# Mutating a nanobody against human Tie-1

The target, a fibronectin type-III domain of the human receptor tyrosine kinase Tie-1: PPVPLAAPRLLTKQSRQLVVSPLVSFSGDGPISTVRLHYRPQDSTMDWSTIVVDPSENVTLMNLRPKTGYSVRVQLSRPGEGGEGAWGPPTLMTTDCPEP

The starting binder, a 125-residue nanobody: QVQLQESGGGLVQAGGSLRLSCAASGGTSSIGGMGWFRQAPGKEREFVAASFWFGDSTYYADSVRGRFTISRDNAKNTVYLEMNSLKPEDTAVYYCAAQSDNVMAKRSRYAYDFWGQGTQVTVSS

Co-folded model of the target and the binder:
Amino acid sequence: PPVPLAAPRLLTKQSRQLVVSPLVSFSGDGPISTVRLHYRPQDSTMDWSTIVVDPSENVTLMNLRPKTGYSVRVQLSRPGEGGEGAWGPPTLMTTDCPEP
Amino acid sequence: QVQLQESGGGLVQAGGSLRLSCAASGGTSSIGGMGWFRQAPGKEREFVAASFWFGDSTYYADSVRGRFTISRDNAKNTVYLEMNSLKPEDTAVYYCAAQSDNVMAKRSRYAYDFWGQGTQVTVSS
């Protein structure tokens, strides 16, 4: 199963939105059929919010809190049964300050 | 719970036009975008077009760009797909789908939480 070698990349940010590139370099066999993206506020112990996407598609996270750090990580999956890999390293993505 | 109801499918000759409608009901305030996917026999469901409330943006699959137009009526929570210059390869079951307002991932079927039952479009040559 694929093992992510990096955290997902932040492409752009706004006060309540983050645009994230979910596909990362990985070890192990491909191809990658889907990416599961987890995010939550940095200080939260709550369950992760989860989104599943095609690896080639950027994801906009919306309705986020302004001026807030979010921990974001991905899991890569190959097609078929048993194709889900391990979770990769998380990274911090911080939204902009609120509009005046 | 959000429910989606498609209408407007049918049989049409190549070169013809059809207009599909999809009305959303139940919990619609949490919808951030709606779109269309299609599935031909023996093939995987593929993205066709989507309209998102954020930025009032629309997106199309390459195979339909210039021929299909997605539009919406926010007052009715309804999206439309106007299909022109139809080809036999457009024959498929067309499904309406919706995303919540917490995410935008325009082409990924996995990001769409709500689905209609589908409506058949058949294009004869």

The site spans target strands carrying Thr34, Ile51 to Val53 and Val59 to Leu61, plus neighbouring loops. The binder meets it mainly through its CDR3 loop. Binder Asn102 and Met104 pair backbone to backbone with target Met62 and Thr60, while binder Lys106, Arg107 and Ser108 hydrogen-bond to target Glu57. From CDR2, Phe54 rests against target Gln17 and Met62.

All structures and binding effects here are computed, not measured. Numbering is sequential along each chain rather than by an antibody scheme. Each mutant is built from and compared with the reference, the best design so far.

## 1. V103Y, K106I and R107Y

How do V103Y, K106I and R107Y together look for binding?

Result: Poor; predicted binding deteriorates sharply. In the reference, binder Val103 lies against target Ile51, and the backbones of binder Lys106 and Arg107 bond to target Glu57. The mutant adds bulk and removes positive charge near that glutamate, but it has no reliable pose to show which change matters.

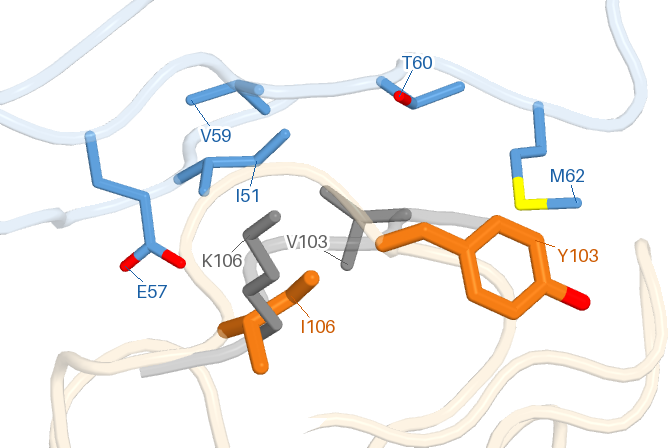
V103Y and K106I overlaid on the reference pose near target Ile51 and Glu57, with old side chains gray, new ones orange and target residues blue. Throughout, dashed lines are the polar contacts of just the one model drawn; some don't hold up in repeat predictions, and the text doesn't count them.

## 2. D101P, V103Y and R107Y

Do D101P, V103Y and R107Y confer improved recognition of the target?

Result: Yes, predicted recognition improves greatly, and this mutant becomes the reference. Binder Tyr103 reaches target Leu61 as well as Ile51, laying a ring across hydrophobic strand residues. Binder Tyr107 keeps the backbone bond to target Glu57 and adds packing against it. Pro101 preserves the backbone bond to target Asn63, which also gains a hydrogen bond from binder Asn102.

Proline may stiffen the loop in a useful shape, though no mutation can take the credit alone. Both tyrosines also appear in mutant 1, so the residues accompanying them evidently matter.

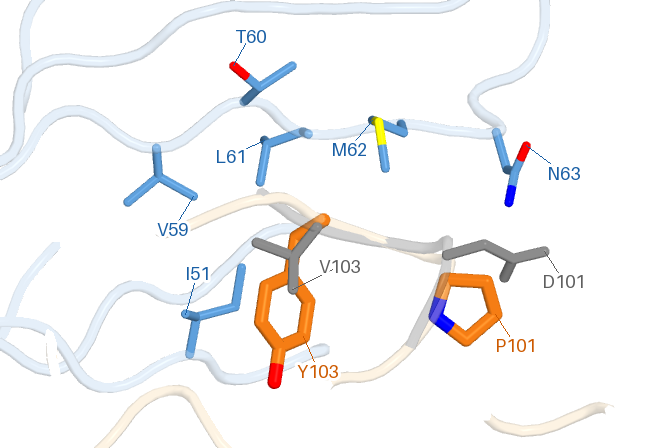
V103Y and D101P with target Ile51, Leu61 and Asn63.

## 3. N102Q, Y103V and M104F

Do N102Q, Y103V and M104F weaken or strengthen binding?

Result: They weaken predicted binding severely. In the reference, binder Asn102 and Met104 pair with the target backbone on either side of Tyr103, and Met104 also lies against target Thr60 and Met62. The mutant cannot be placed with confidence. Reshaping this whole stretch may disturb the pairing.

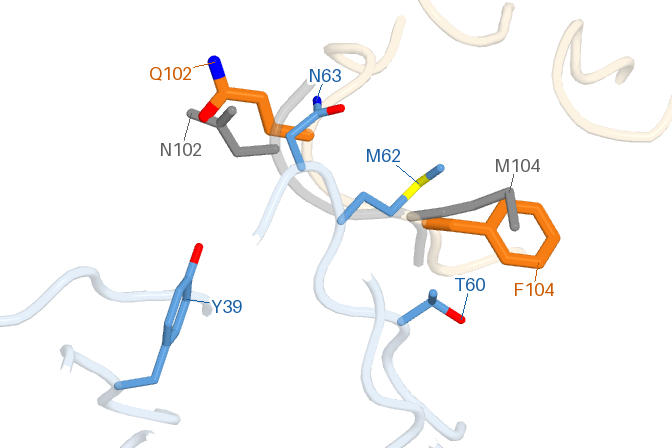
N102Q and M104F with target Thr60, Met62 and Asn63.

## 4. Y103L, M104T and A105K

How does the mutant with Y103L, M104T and A105K fare against the reference?

Result: It is predicted to fare much worse, and no dependable pose emerges. Binder Ala105 only grazes target Val53 and Glu57, and a long lysine may not fit there. Trading Tyr103 and Met104 for smaller residues could also cost packing, but these effects cannot be separated.

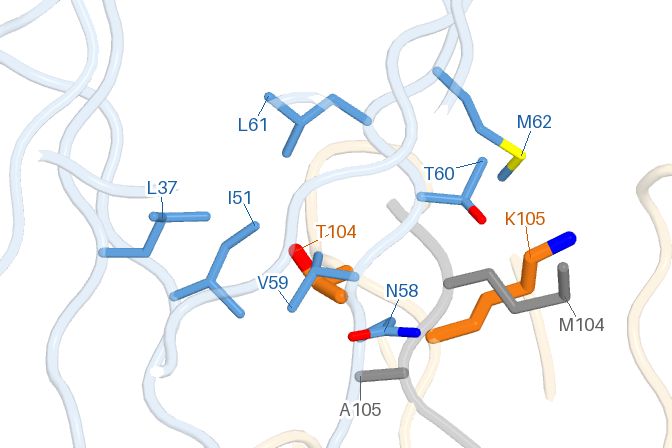
A105K and M104T overlaid on the reference pose near target Val59, Thr60 and Met62.

## 5. S108R

How does S108R look for binding?

Result: Poor; modelled binding falls steeply. Binder Ser108 nestles against target Val53, hydrogen-bonds to the backbone of target Asp54, and holds target Glu57 through both backbone and side chain. Arginine yields no trustworthy pose. Despite the acidic neighbours, it is probably too large to stand in for a compact hydroxyl.

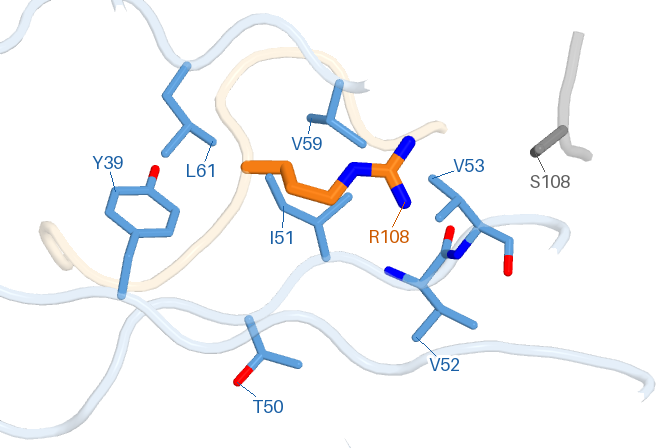
S108R overlaid on the reference pose near target Ile51, Val52 and Val53.

## 6. N102T

Does N102T confer improved recognition of the target?

Result: No, predicted recognition worsens greatly. Binder Thr102 retains the backbone pairing with target Met62 but loses asparagine's hydrogen bond to target Asn63. Threonine is polar too, yet it presumably lacks the reach and geometry of the amide.

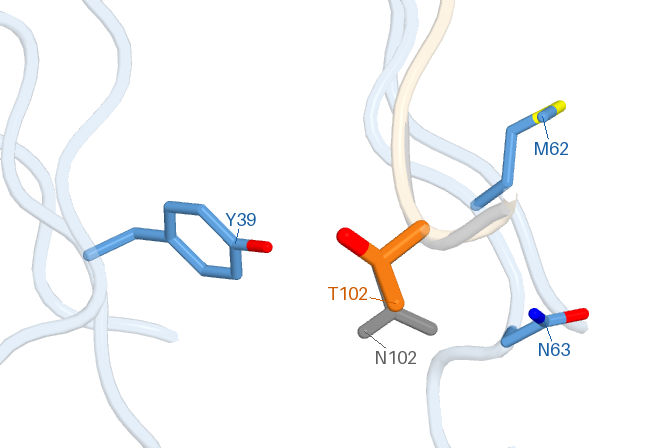
N102T with target Tyr39, Met62 and Asn63.

## 7. Y103I

Does Y103I weaken or strengthen binding?

Result: It weakens computed binding by a wide margin. Binder Ile103 still touches target Ile51 but gives up tyrosine's contact with target Leu61. Hydrophobicity alone seems insufficient, since the position appears to need a side chain long enough to span both residues.

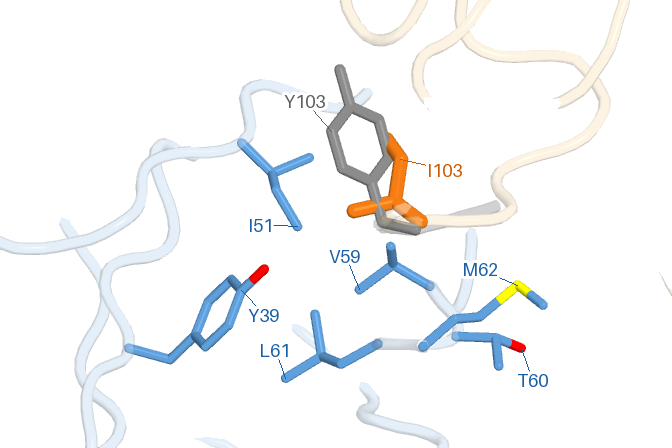
Y103I with target Tyr39, Ile51 and Leu61.

## 8. N102P, Y103V and M104F

How does the combination of N102P, Y103V and M104F compare with the reference?

Result: It fares far worse in the prediction, which settles on no clear pose. Proline has neither a backbone NH nor a side-chain amide, so it could compromise the bonds binder Asn102 makes to target Met62 and Asn63. However, Y103V and M104F also occur in mutant 3, so proline need not be the cause.

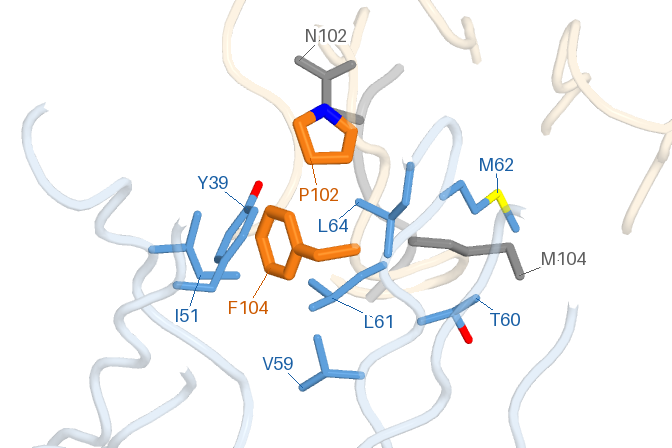
M104F and N102P with target Thr60, Leu61 and Met62.

## 9. A111F

How does A111F look for binding?

Result: Poor; binding is expected to deteriorate badly. In the reference, binder Ala111 forms a backbone-to-backbone hydrogen bond with target Val52. The mutant's placement is uncertain. Such pairing brings the chains close together, and a phenyl ring may obstruct that approach.

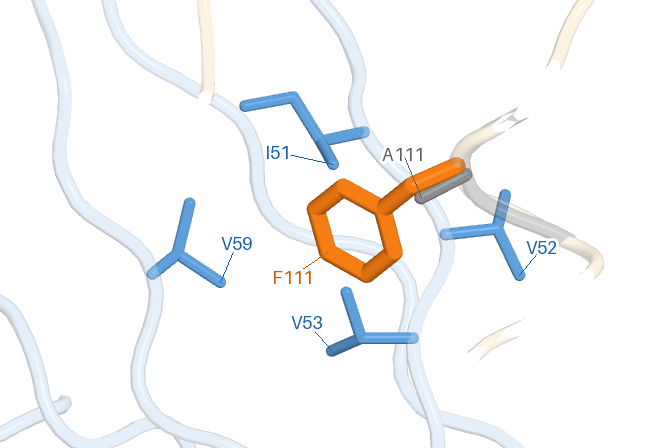
A111F overlaid on the reference pose near target Ile51, Val52 and Val53.

## 10. S108A

Does S108A improve recognition of the target?

Result: No, modelled recognition is much worse, with no reliable pose. Alanine removes only the hydroxyl of binder Ser108, the group that bonds to target Asp54 and Glu57. Crowding can hardly explain this loss, which suggests that the hydrogen bonds themselves matter.

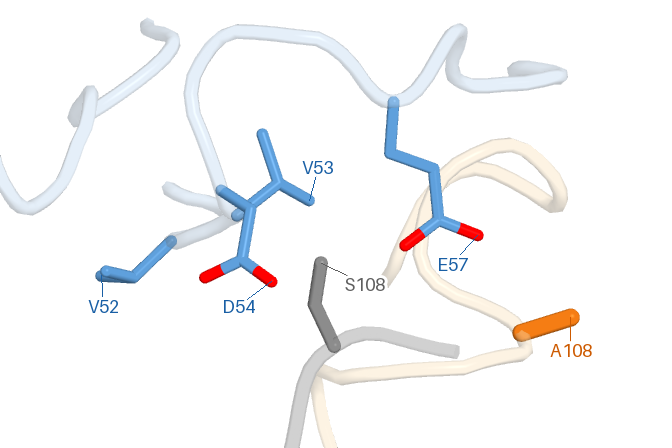
S108A overlaid on the reference pose near target Val53, Asp54 and Glu57.

## 11. A105S

Does A105S weaken or strengthen binding?

Result: It greatly weakens predicted binding. Binder Ala105 merely brushes target Val53 and Glu57, yet serine leaves the complex without a well-defined arrangement. The contacts do not explain so large an effect. Possibly the loop needs a small nonpolar residue here to hold its shape.

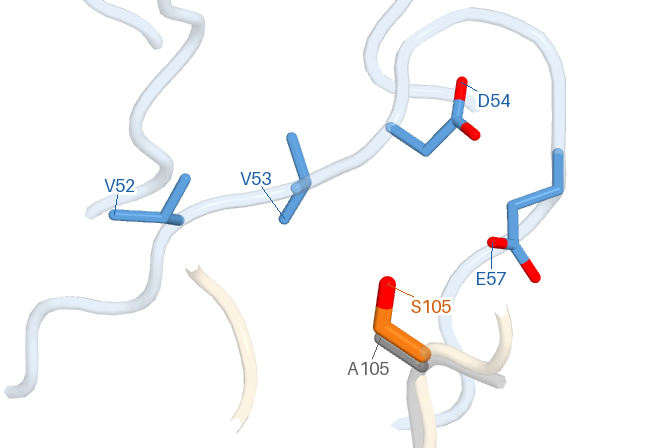
A105S with target Val53, Asp54 and Glu57.

## 12. S108Y

How does S108Y fare compared with the reference?

Result: It is predicted to fare far worse and cannot be positioned reliably. Tyrosine has a hydroxyl, but at the end of a ring, probably too far out to reproduce the bonds from binder Ser108 to target Asp54 and Glu57. Taken with arginine and alanine, this points to a need for both small size and a hydroxyl.

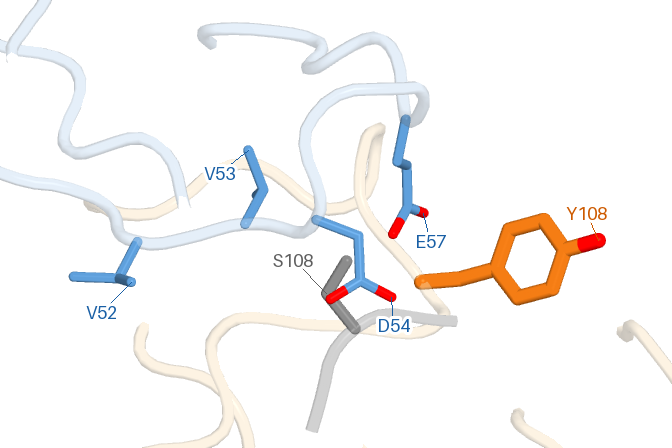
S108Y overlaid on the reference pose near target Val53, Asp54 and Glu57.

## 13. K106I

How does K106I look for binding?

Result: Promising: predicted binding improves, and Ile106 joins the reference. Binder residue 106 bonds to target Glu57 through its backbone both before and after, so the contacts do not account for the gain. A branched side chain may steady the loop. The same mutation is part of mutant 1, showing that a losing combination can contain a change that helps in another setting.

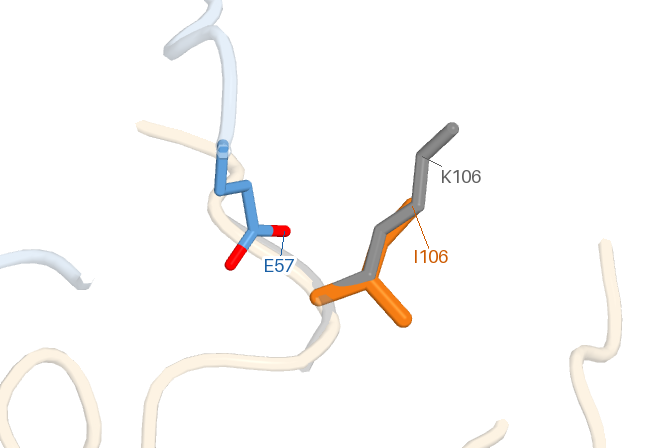
K106I with target Glu57.

## 14. D113A

Does D113A confer improved recognition of the target?

Result: Yes, computed recognition improves, and Ala113 is carried forward. Neither aspartate nor alanine at this binder position keeps a steady contact with the target, so the effect is presumably indirect. Removing a negative charge might ease the approach to a site containing Asp54 and Glu57, or alter how CDR3 folds.

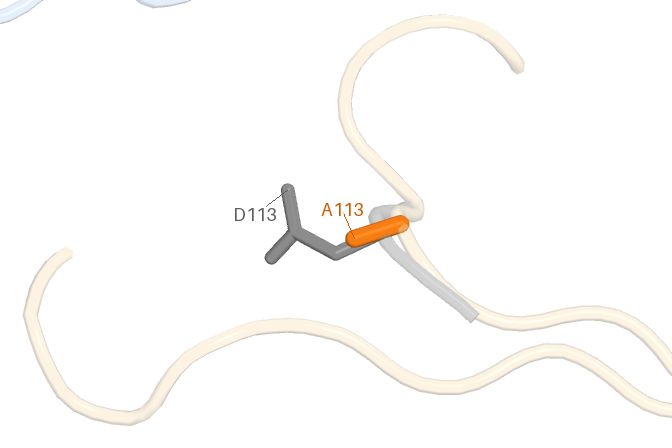
D113A, with no target residue near enough to be drawn.

## 15. N102R, Y103H and S108D

Do N102R, Y103H and S108D weaken or strengthen binding?

Result: They weaken modelled binding drastically, leaving no credible pose. The binder loses the amide that bonds to target Asn63, and the ring spanning target Ile51 and Leu61 shrinks. Binder Asp108 would also bring a negative charge beside target Asp54 and Glu57. Any of these could contribute.

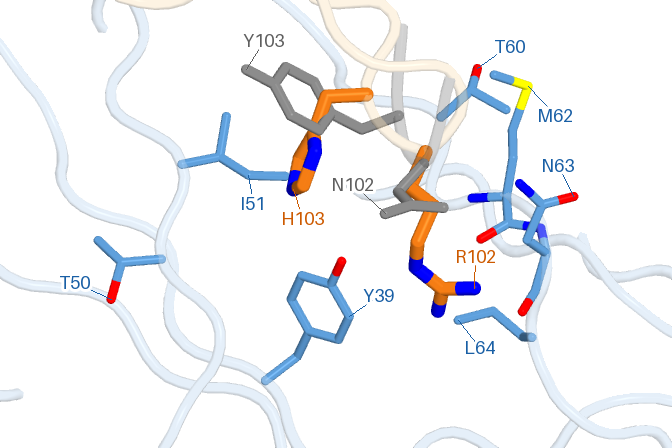
N102R and Y103H overlaid on the reference pose near target Ile51, Met62 and Asn63.

## 16. P101H, Y103S and S108A

How does the mutant with P101H, Y103S and S108A fare against the reference?

Result: It fares much worse in the prediction, and its pose is unresolved. S108A, already costly alone, removes the hydroxyl that bonds to target Asp54 and Glu57. Binder Ser103 is probably too short to bridge target Ile51 and Leu61. Whether histidine can replace Pro101, whose backbone bonds to target Asn63, remains open.

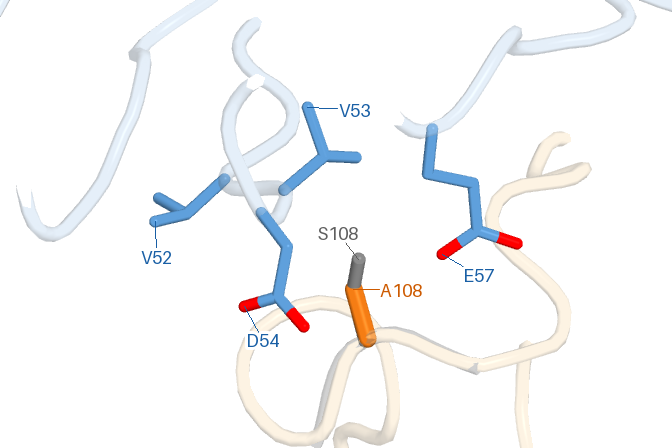
S108A overlaid on the reference pose near target Val52, Val53, Asp54 and Glu57.

## 17. M104F

How does M104F look for binding on its own?

Result: Poor; predicted binding drops sharply. Binder Phe104 keeps methionine's backbone pairing with target Thr60 and adds packing against that residue, but neighbouring Tyr103 loses its contact with target Leu61. The rigid ring seems to gain a local contact at the expense of a more valuable one next door.

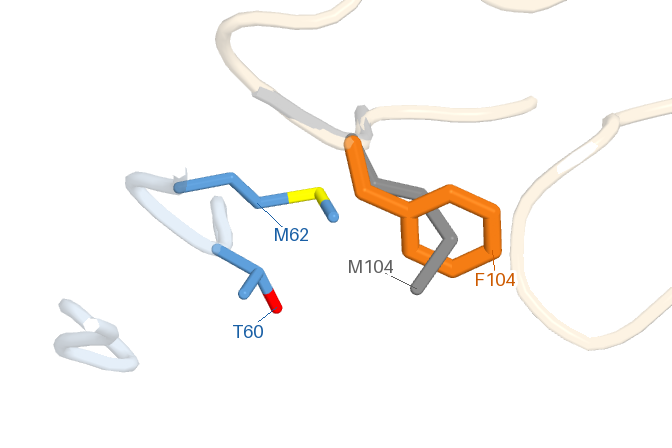
M104F with target Thr60 and Met62.

## 18. Y103R, Y107W and Y110D

Do Y103R, Y107W and Y110D improve recognition of the target?

Result: No, recognition is predicted to be far worse, with no convincing pose. Charged residues replace binder Tyr103, which covers target Ile51 and Leu61, and binder Tyr110, which covers target Thr34 and Val52. These largely nonpolar patches probably suit charges poorly. The effect of a larger ring at binder position 107, beside target Glu57, is not isolated.

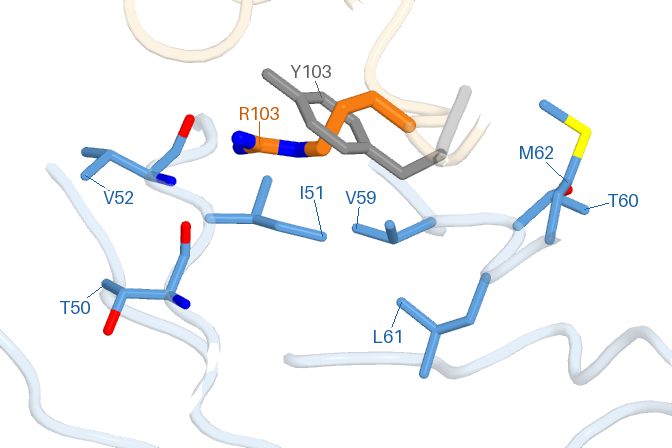
Y103R overlaid on the reference pose near target Ile51, Val59 and Leu61.

## 19. Y103I

With Ile106 and Ala113 now in the binder, does Y103I weaken or strengthen binding?

Result: It weakens predicted binding, and the reference stands. As in mutant 7, isoleucine keeps the contact with target Ile51 and loses target Leu61. The setback is less severe this time, but it again suggests that tyrosine's reach is useful.

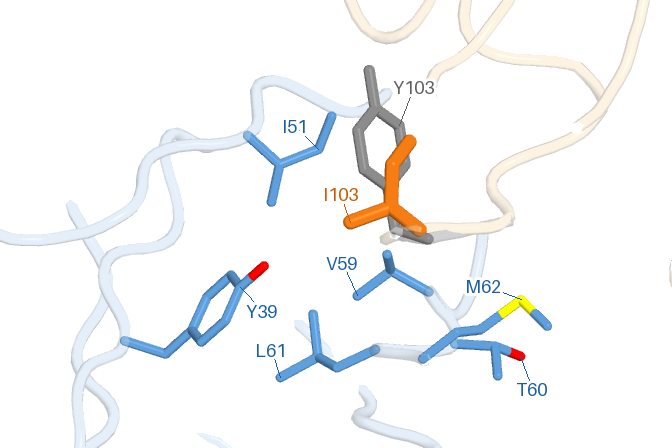
Y103I with target Ile51, Val59 and Leu61.

## The final design

The best design overall is mutant 14: QVQLQESGGGLVQAGGSLRLSCAASGGTSSIGGMGWFRQAPGKEREFVAASFWFGDSTYYADSVRGRFTISRDNAKNTVYLEMNSLKPEDTAVYYCAAQSPNYMAIYSRYAYAFWGQGTQVTVSS

It carries D101P, V103Y, K106I, R107Y and D113A. Its interface is modelled with confidence, and its predicted binding is far better than that of the starting nanobody.

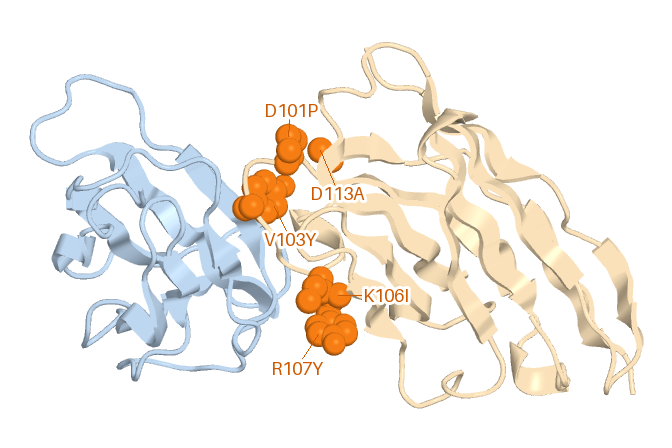
The whole final complex, with the target pale blue, the binder pale orange and the side chains that differ from the start as orange spheres.

## What this target wants from a binder

The predictions favor a CDR3 held by backbone hydrogen bonds: binder positions 101, 102 and 104 to target Asn63, Met62 and Thr60, positions 106 to 108 to target Glu57, and position 111 to target Val52.

On that frame, the clearest side-chain preferences are asparagine at 102 to reach target Asn63, tyrosine at 103 to span target Ile51 and Leu61, and serine at 108 to bond with target Asp54 and Glu57. Binder Phe54, Tyr107 and Tyr110 supply further aromatic packing, though none is tested alone, and Pro101 is likewise supported only in combination. Isoleucine at 106 and alanine at 113 are favored over the original charged residues without adding contacts.

The predictions disfavor phenylalanine in place of binder Met104 or Ala111, serine in place of Ala105, shorter side chains at 102 or 103, and either added bulk or a missing hydroxyl at 108.